Researcher: The target is a DUF4145 domain-containing protein from Mycobacteriaceae.

Target sequence: MTEESTRSKMPISYSELALLEPKAAVLLMFNHLEGLLKRSFKHQYPDERQPDNVAALTKKLVSKGVIDARLKGRLDDLRERRNRIAHDDPRVTHQEADHYFNSLGDALHELTHTSLYR

Starting minibinder sequence: NLVVIAIKFLANAFKKYRKFKNNKPLVRKEAKSDLKEFFKAVGYDDEELLEEFFEEIDFVIDNSDNVGSVIFLLFSIGEEIVEKKEEQ

Here is the predicted structure of the unmutated complex.
Amino acid sequence: MTEESTRSKMPISYSELALLEPKAAVLLMFNHLEGLLKRSFKHQYPDERQPDNVAALTKKLVSKGVIDARLKGRLDDLRERRNRIAHDDPRVTHQEADHYFNSLGDALHELTHTSLYR
Amino acid sequence: NLVVIAIKFLANAFKKYRKFKNNKPLVRKEAKSDLKEFFKAVGYDDEELLEEFFEEIDFVIDNSDNVGSVIFLLFSIGEEIVEKKEEQ
Repeated sequence: MTEESTRSKMPISYSELALLEPKAAVLLMFNHLEGLLKRSFKHQYPDERQPDNVAALTKKLVSKGVIDARLKGRLDDLRERRNRIAHDDPRVTHQEADHYFNSLGDALHELTHTSLYR
Repeated sequence: NLVVIAIKFLANAFKKYRKFKNNKPLVRKEAKSDLKEFFKAVGYDDEELLEEFFEEIDFVIDNSDNVGSVIFLLFSIGEEIVEKKEEQ
């Protein structure tokens, strides 16, 4: 009876976050992808020095033949958009946040077909 | 190979649930089933936590018109479980 305090907390949905704070939604989603990519590199190449950032990471994955230039471009576009939002503090509409979310999903799907995750 | 399992779980969610669109009962059923299979695949045995996440899935579906909210919730859950498991 008294043990359900976590149920009283309302989880913020992506739609609610995107409506109220579309910028935060983009930043959080890319940070999740970034974290998973870094963990994947460390798992696949445990003896190699971890690249300092995601841009260096994706460049190295291309040089290893793990991802192609098109997928690198997709990841770079996601990273660059996230960085512009974080640095320049522009308005981000709900529609722009949804587009970013779908683009991130497409990139994630392509990643599952690479040797990094196969 | 926790990260591979998590990436596939999340990629499956992005691919599958977007196709379900407005079918909330189907999204609800599949999200709970996929999360249960994810817990099993990573070897994370916490039925109480799983039930708490089921309630969060129900809440998000009942209060959202966008399947992306379920996927965002699953993304957050996936990362949390990988972190907890790596700390064991």

Modeller: All the structures and binding outcomes discussed here are computed predictions, not measurements.

Researcher: What does V4L+F14Y+F75Y do to the starting binder?

Modeller: It ranks far worse. Originally, binder V4 rests against target Y117, binder F14 against target F101, L104, G105 and L108, and binder F75 against target M29, H32 and L36. The mutant cannot be placed reliably. Burying new hydroxyls on mostly oily surfaces may be costly, but no mutation is isolated.

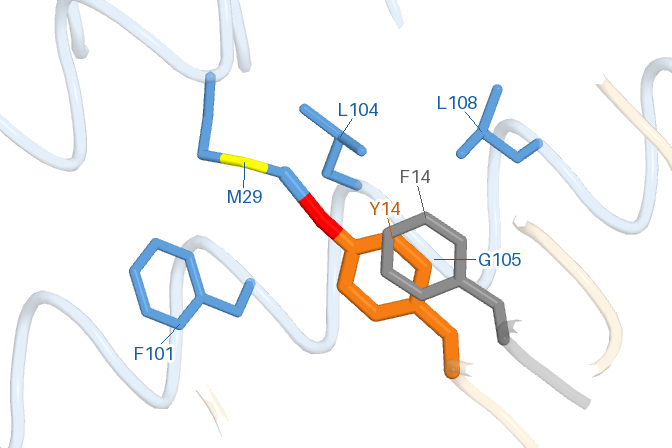
F14Y is shown with the old side chain in gray, the new one in orange, and target M29, F101, L104, G105 and L108 in blue. Throughout, dashed lines are the polar contacts of just the one model drawn; only those that persist from model to model count as bonds in the text.

Researcher: What about F14Y+V60F+F72M?

Modeller: Predicted affinity is about the same, so the starting sequence remains the working design. The new tyrosine hydrogen-bonds to the backbone of target F101, while binder position 60 stays peripheral. On helix 4, the methionine keeps target M29 but trades Y14, L17 and L28 for L19, A25 and F101, perhaps an even exchange of hydrophobic contacts.

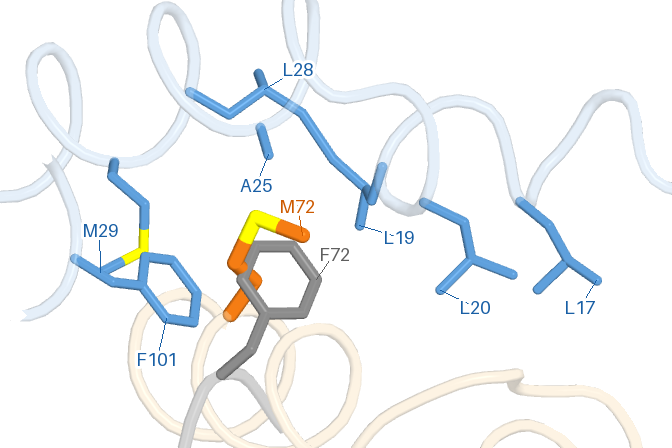
F72M is shown among target L17, L19, A25, L28, M29 and F101.

Researcher: And L10I+F59D+F72K?

Modeller: The ranking hardly moves. Binder position 10 only grazes the target, and 59 has no lasting contact before or after. Binder K72 lies against target M29 and F101, so lysine's long carbon chain may partly stand in for the ring.

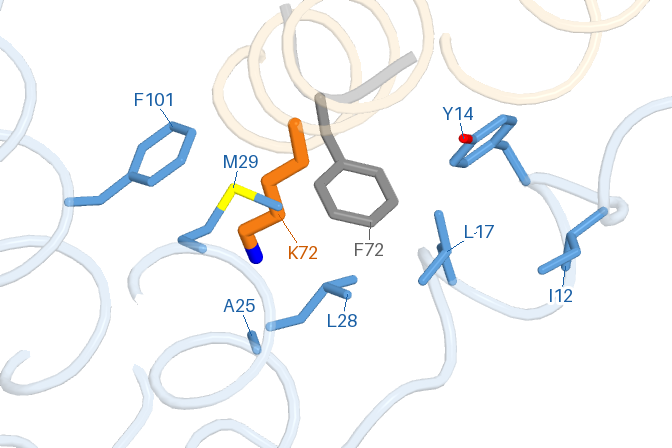
F72K is shown with target Y14, L17, L28, M29 and F101.

Researcher: How does I7L+A11F+N66P fare?

Modeller: It is a large predicted loss. On helix 1, binder I7 and A11 both meet target L108 beforehand, while loop residue N66 only skims the target. Afterwards there is no dependable binding arrangement. Phenylalanine may be too bulky at 11, or proline may strain the loop.

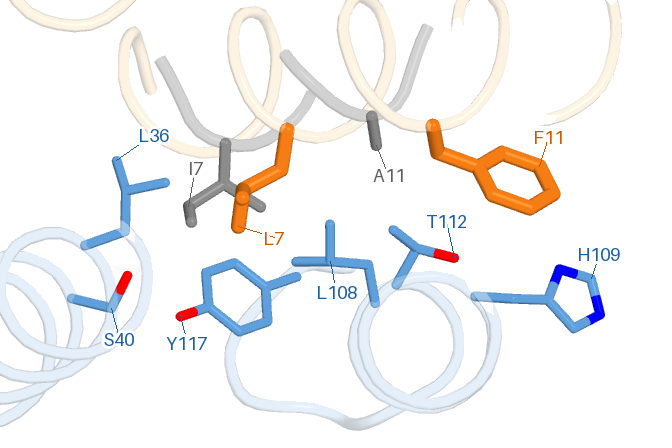
I7L+A11F is shown near target L36, L108, H109, T112 and Y117.

Researcher: What happens with V4I+E55Y+E83T?

Modeller: It ranks about level. Binder I4 keeps valine's contact with target Y117, and binder position 55 stays off the interface. Binder T83 replaces a salt bridge to target R39 with a hydrogen bond, suggesting that this charge pair is dispensable.

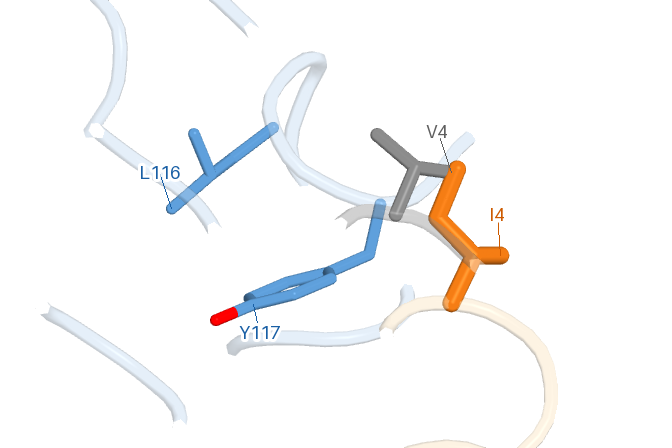
V4I is shown beside target L116 and Y117.

Researcher: What about V3I+R18F+E55A?

Modeller: Predicted affinity is essentially unchanged. Binder position 3 keeps target R39 and S40 and swaps L36 for H43. Binder R18 gives up a hydrogen bond to target N102 and a salt bridge to D106, but the phenylalanine lies against target D98, F101 and N102, which may compensate. Binder position 55 still has no steady partner.

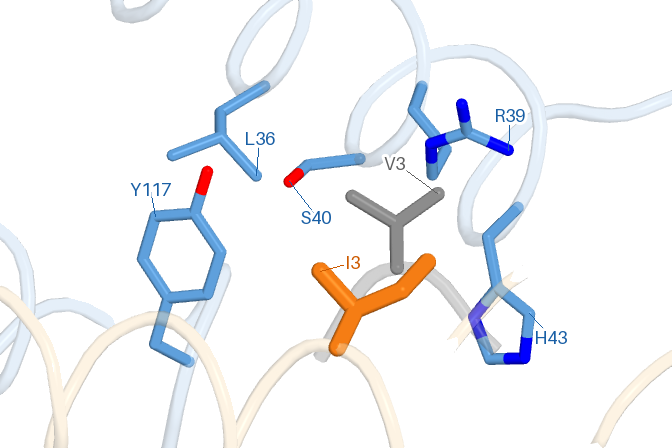
V3I is shown with target L36, R39, S40 and H43.

Researcher: What does A11S do alone?

Modeller: It ranks better and becomes the working design. Serine touches target L108 just as alanine does, and binder V60 picks up contact with target S15. A small side chain seems to suit this spot on helix 1, though the local contacts don't explain the gain.

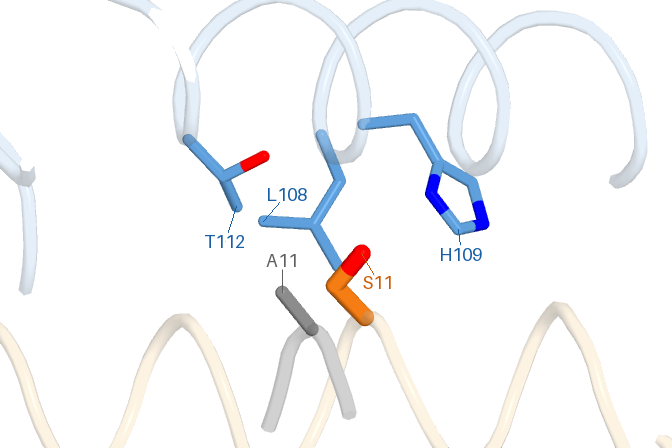
A11S is shown near target L108, H109 and T112.

Researcher: How does V4E+F53Y+F75I compare with that?

Modeller: It is expected to be a much weaker binder. In the working design, binder V4 meets target Y117, binder F53 meets target M10, and binder F75 covers target M29, H32 and L108. The mutant has no trustworthy placement. Losing the broad ring at 75 could matter, as could either added polar group.

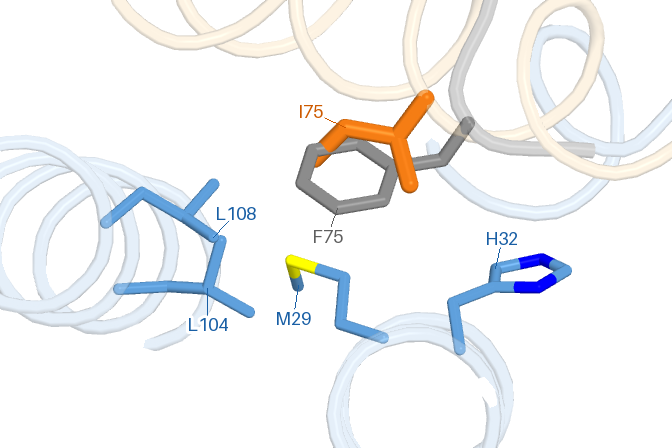
F75I is shown among target M29, H32, L104 and L108.

Researcher: And K8L?

Modeller: Predicted affinity decreases, so the lysine stays. Binder K8 only brushes target Y117 and R118, whereas leucine settles against target T112. Elsewhere, binder F59 loses target L19. A new local contact need not help the whole interface, though the cause here is uncertain.

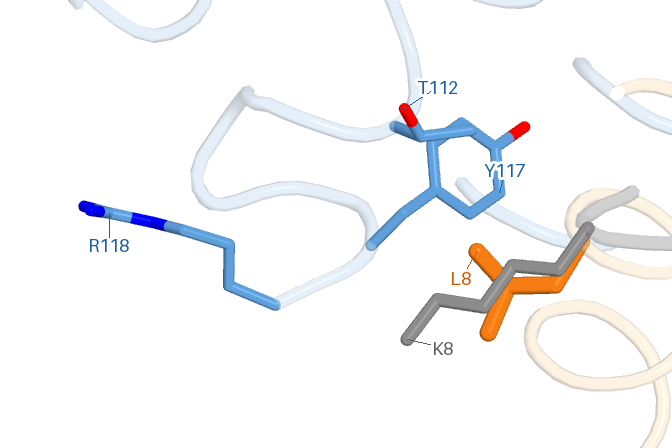
K8L is shown with target T112, Y117 and R118.

Researcher: What comes of V3Y+A6M+I7A?

Modeller: A large predicted gain, and all three mutations enter the working design. Binder Y3 lies along target R39, S40 and H43. Binder M6 takes up target L36, which positions 3 and 7 release, and binder A7 keeps only target Y117. Redistributing bulk along helix 1 may seat the binder better: its K8 now reaches target T112 and its E80 target Y14, although its E86 loses a salt bridge to target R39.

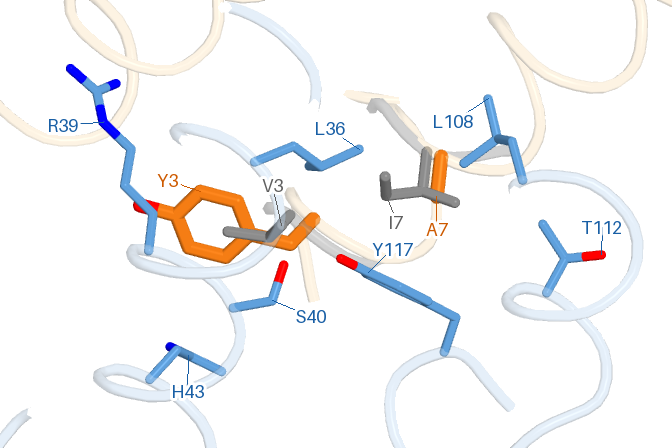
V3Y+I7A is shown with target L36, R39, S40, H43, L108 and Y117.

Researcher: What about A7R+E56H+L73F?

Modeller: That ranks far worse. Beforehand, binder A7 sits against target Y117, binder L73 against target Y14, and binder E56 at the fringe. The mutant's position is too uncertain to read contacts from. A long, charged arginine may not fit where alanine sits, but the other mutations could contribute.

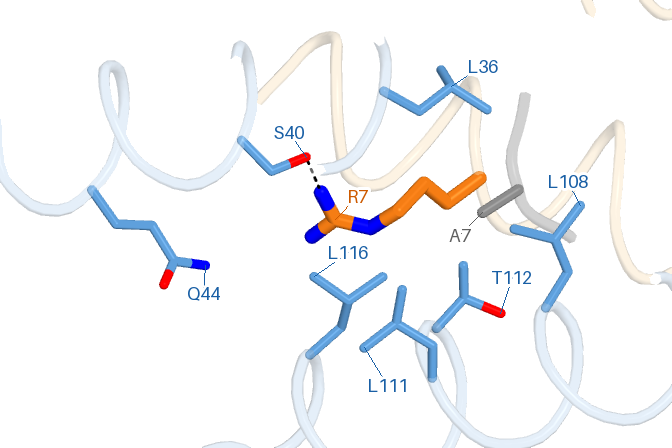
A7R is shown among target L36, S40, Q44, L108, L111 and T112.

Researcher: And M6Q+F14Y+E79L?

Modeller: Predicted affinity decreases sharply. Binder position 6 still meets target L36, and 14 keeps the same largely hydrophobic neighbours. Binder L79 touches target H32 but loses glutamate's hydrogen bond to it. Extra polarity at 6 and 14 may hurt, but such similar contacts don't explain so large a drop.

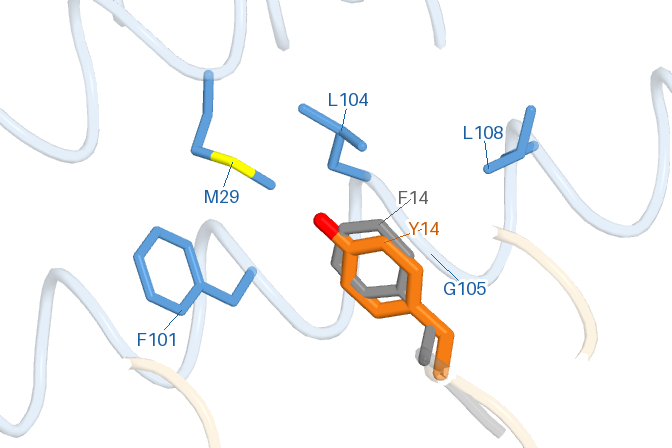
F14Y is shown with target M29, F101, L104, G105 and L108.

Researcher: How does the trial of S11R+E56Q+L73N turn out?

Modeller: It brings a large predicted loss. Binder R11 leaves target L108 for T112 and H113, hydrogen-bonding to the T112 backbone. Binder Q56 meets target P11, and binder N73 stays on target Y14. The whole binder shifts, and its F14 loses target M29, possibly because arginine needs more room than serine.

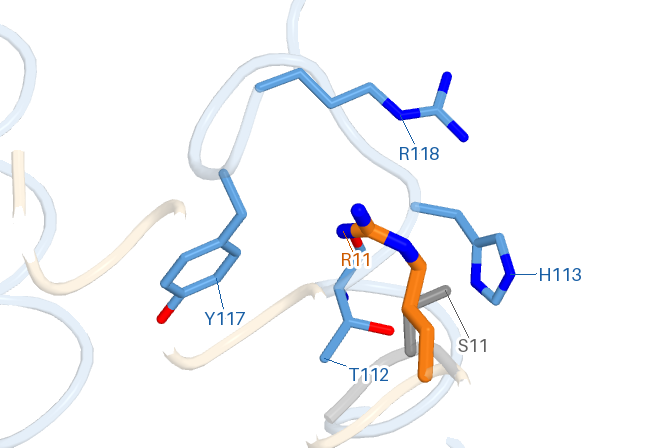
S11R is shown near target T112, H113, Y117 and R118, with the old binder laid onto the new pose.

Researcher: What does R28K do?

Modeller: It ranks about the same and is not kept. Neither side chain at this helix 2 position engages the target steadily, and the charge is conserved. A salt bridge appears between binder E79 and target R39, without evident benefit.

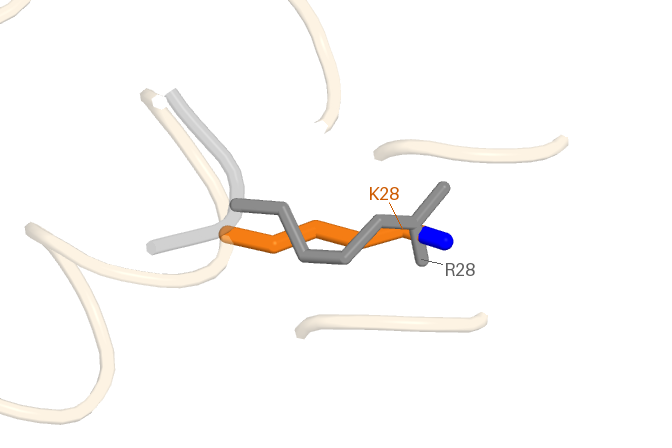
R28K is shown with no target residue close enough to draw.

Researcher: What about V4T+S69H+E79V?

Modeller: Predicted affinity increases, and this becomes the working design. Binder T4 keeps target Y117. Binder H69 gives up serine's hydrogen bond to the target A18 backbone but spans A18 and F101, while binder V79 touches target H32 without a hydrogen bond. Helix 1 changes too: binder N1 and S11 gain hydrogen bonds to target H43 and H109 respectively, and binder M6 leaves target L36. The benefit may come from histidine's reach or from this wider adjustment.

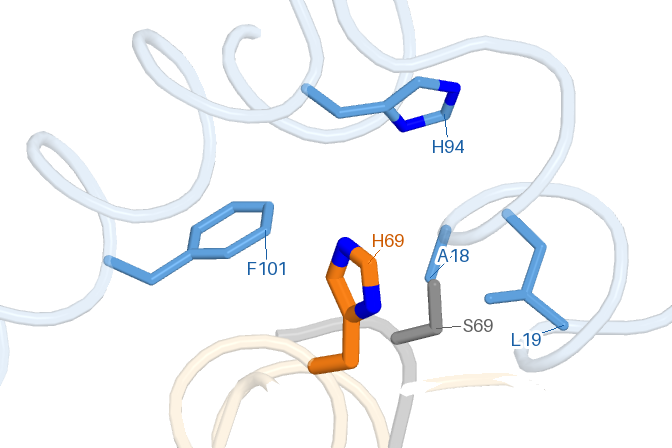
S69H is shown with target A18, L19, H94 and F101.

Researcher: And F14Y+F59E+N66K?

Modeller: It is expected to be a stronger binder, and all three are carried forward. Binder F14 by now faces target N102, G105 and D106, a more polar patch than before. Tyrosine keeps those contacts and hydrogen-bonds to target D106 and the N102 backbone, which may be why it suits this setting. Binder E59 adds a hydrogen bond to target S15, despite the like charge of target E16 nearby, and binder K66 reaches target H94 as well as D98. Any of the three could contribute.

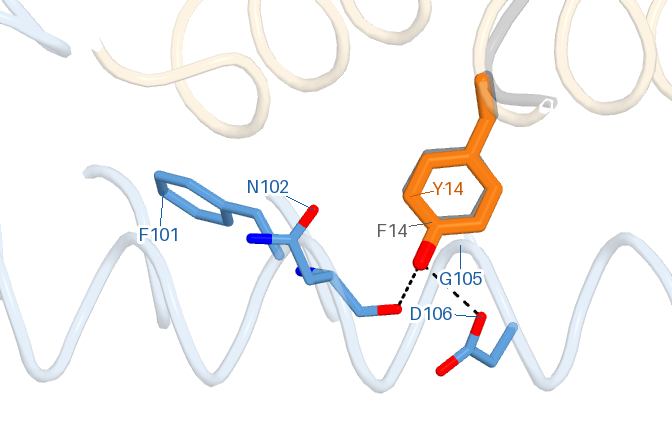
F14Y is shown beside target F101, N102, G105 and D106.

Researcher: What happens with Y3D+T4V+K66S?

Modeller: There is no clear predicted gain or loss, so the working design stands. Binder D3 loses target H43 but forms a salt bridge with R39, binder V4 keeps target Y117, and binder S66 hydrogen-bonds to target D98. The polar bonds may offset the lost packing.

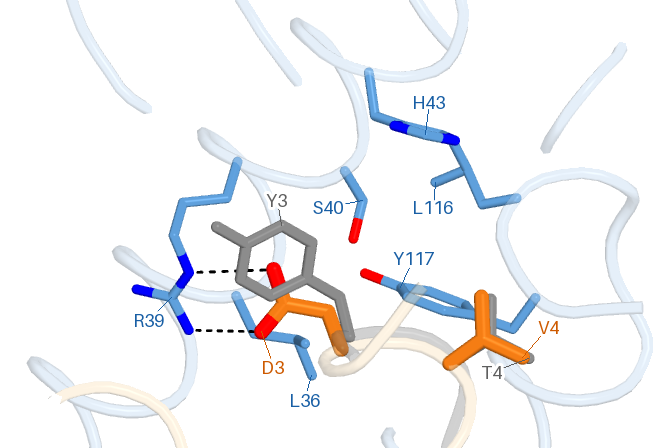
Y3D+T4V is shown with target L36, R39, H43 and Y117.

Researcher: How does Y14N+E56K+F72M fare?

Modeller: It ranks worse. Binder N14 scarcely reaches the target and loses tyrosine's hydrogen bonds. Binder K56 loses glutamate's bonds to the backbone of target Y14 and S15. Binder M72 retains only target M29 and F101 from the ring's broad hydrophobic patch. Each loss is a plausible cause.

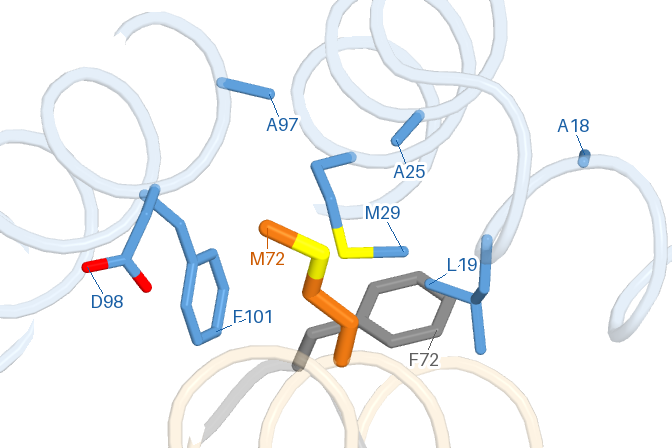
F72M is shown among target A18, A25, M29 and F101.

Researcher: And Y14M alone?

Modeller: Predicted affinity holds about steady, and tyrosine stays. Methionine touches only target G105, while binder R18 gains hydrogen bonds to target N102. Tyrosine's own bonds therefore look replaceable, perhaps because its neighbour compensates.

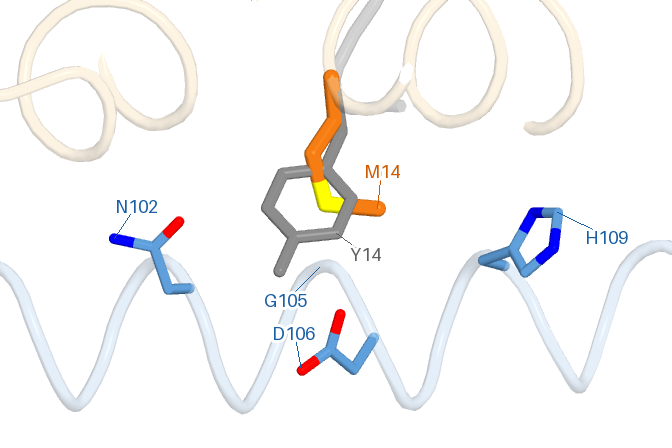
Y14M is shown with target N102, G105, D106 and H109.

Researcher: Which design is best overall?

Modeller: The one carrying V3Y+V4T+A6M+I7A+A11S+F14Y+F59E+N66K+S69H+E79V. It ranks far better than the start, and its interface is predicted with confidence.

Final sequence: NLYTIMAKFLSNAYKKYRKFKNNKPLVRKEAKSDLKEFFKAVGYDDEELLEEFFEEIDEVIDNSDKVGHVIFLLFSIGVEIVEKKEEQ

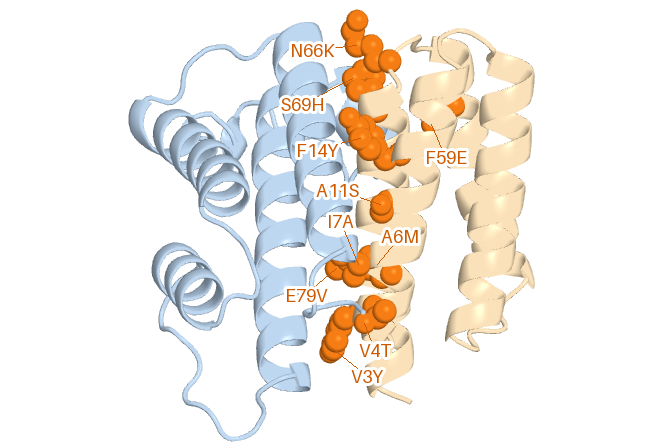
The whole final complex is shown with the target in pale blue, the binder in pale orange, and side chains that differ from the start as orange spheres.

Researcher: What does this target want from a binder?

Modeller: The predictions favor a hydrophobic centre on binder helix 4. Binder F72 covers the patch around target L28, M29 and F101, binder F75 lies over target M29, H32, L33, L36 and L104, and binder H69 and V79 flank them. Position 72 accepts methionine or lysine in early combinations, whereas both trials replacing F75 rank far worse, though alongside other mutations.

On helix 1, they favor small side chains at 7 and 11, with serine at 11 the only gain traced to a single mutation. Position 3 can meet target R39 with a ring or an acid, and 4 suits valine, isoleucine or threonine against target Y117. At 14, tyrosine or methionine serves near target G105 in the final setting. Around the edge, the best design uses polar partners: binder E56 and E59 for target S15, binder R18 for target D106, and binder E86 for target R39.

The predictions argue against leucine at binder position 8 and, less certainly because the mutations come in groups, against arginine at 7, bulky residues at 11, and stripping contacts from 14, 56 and 72 together.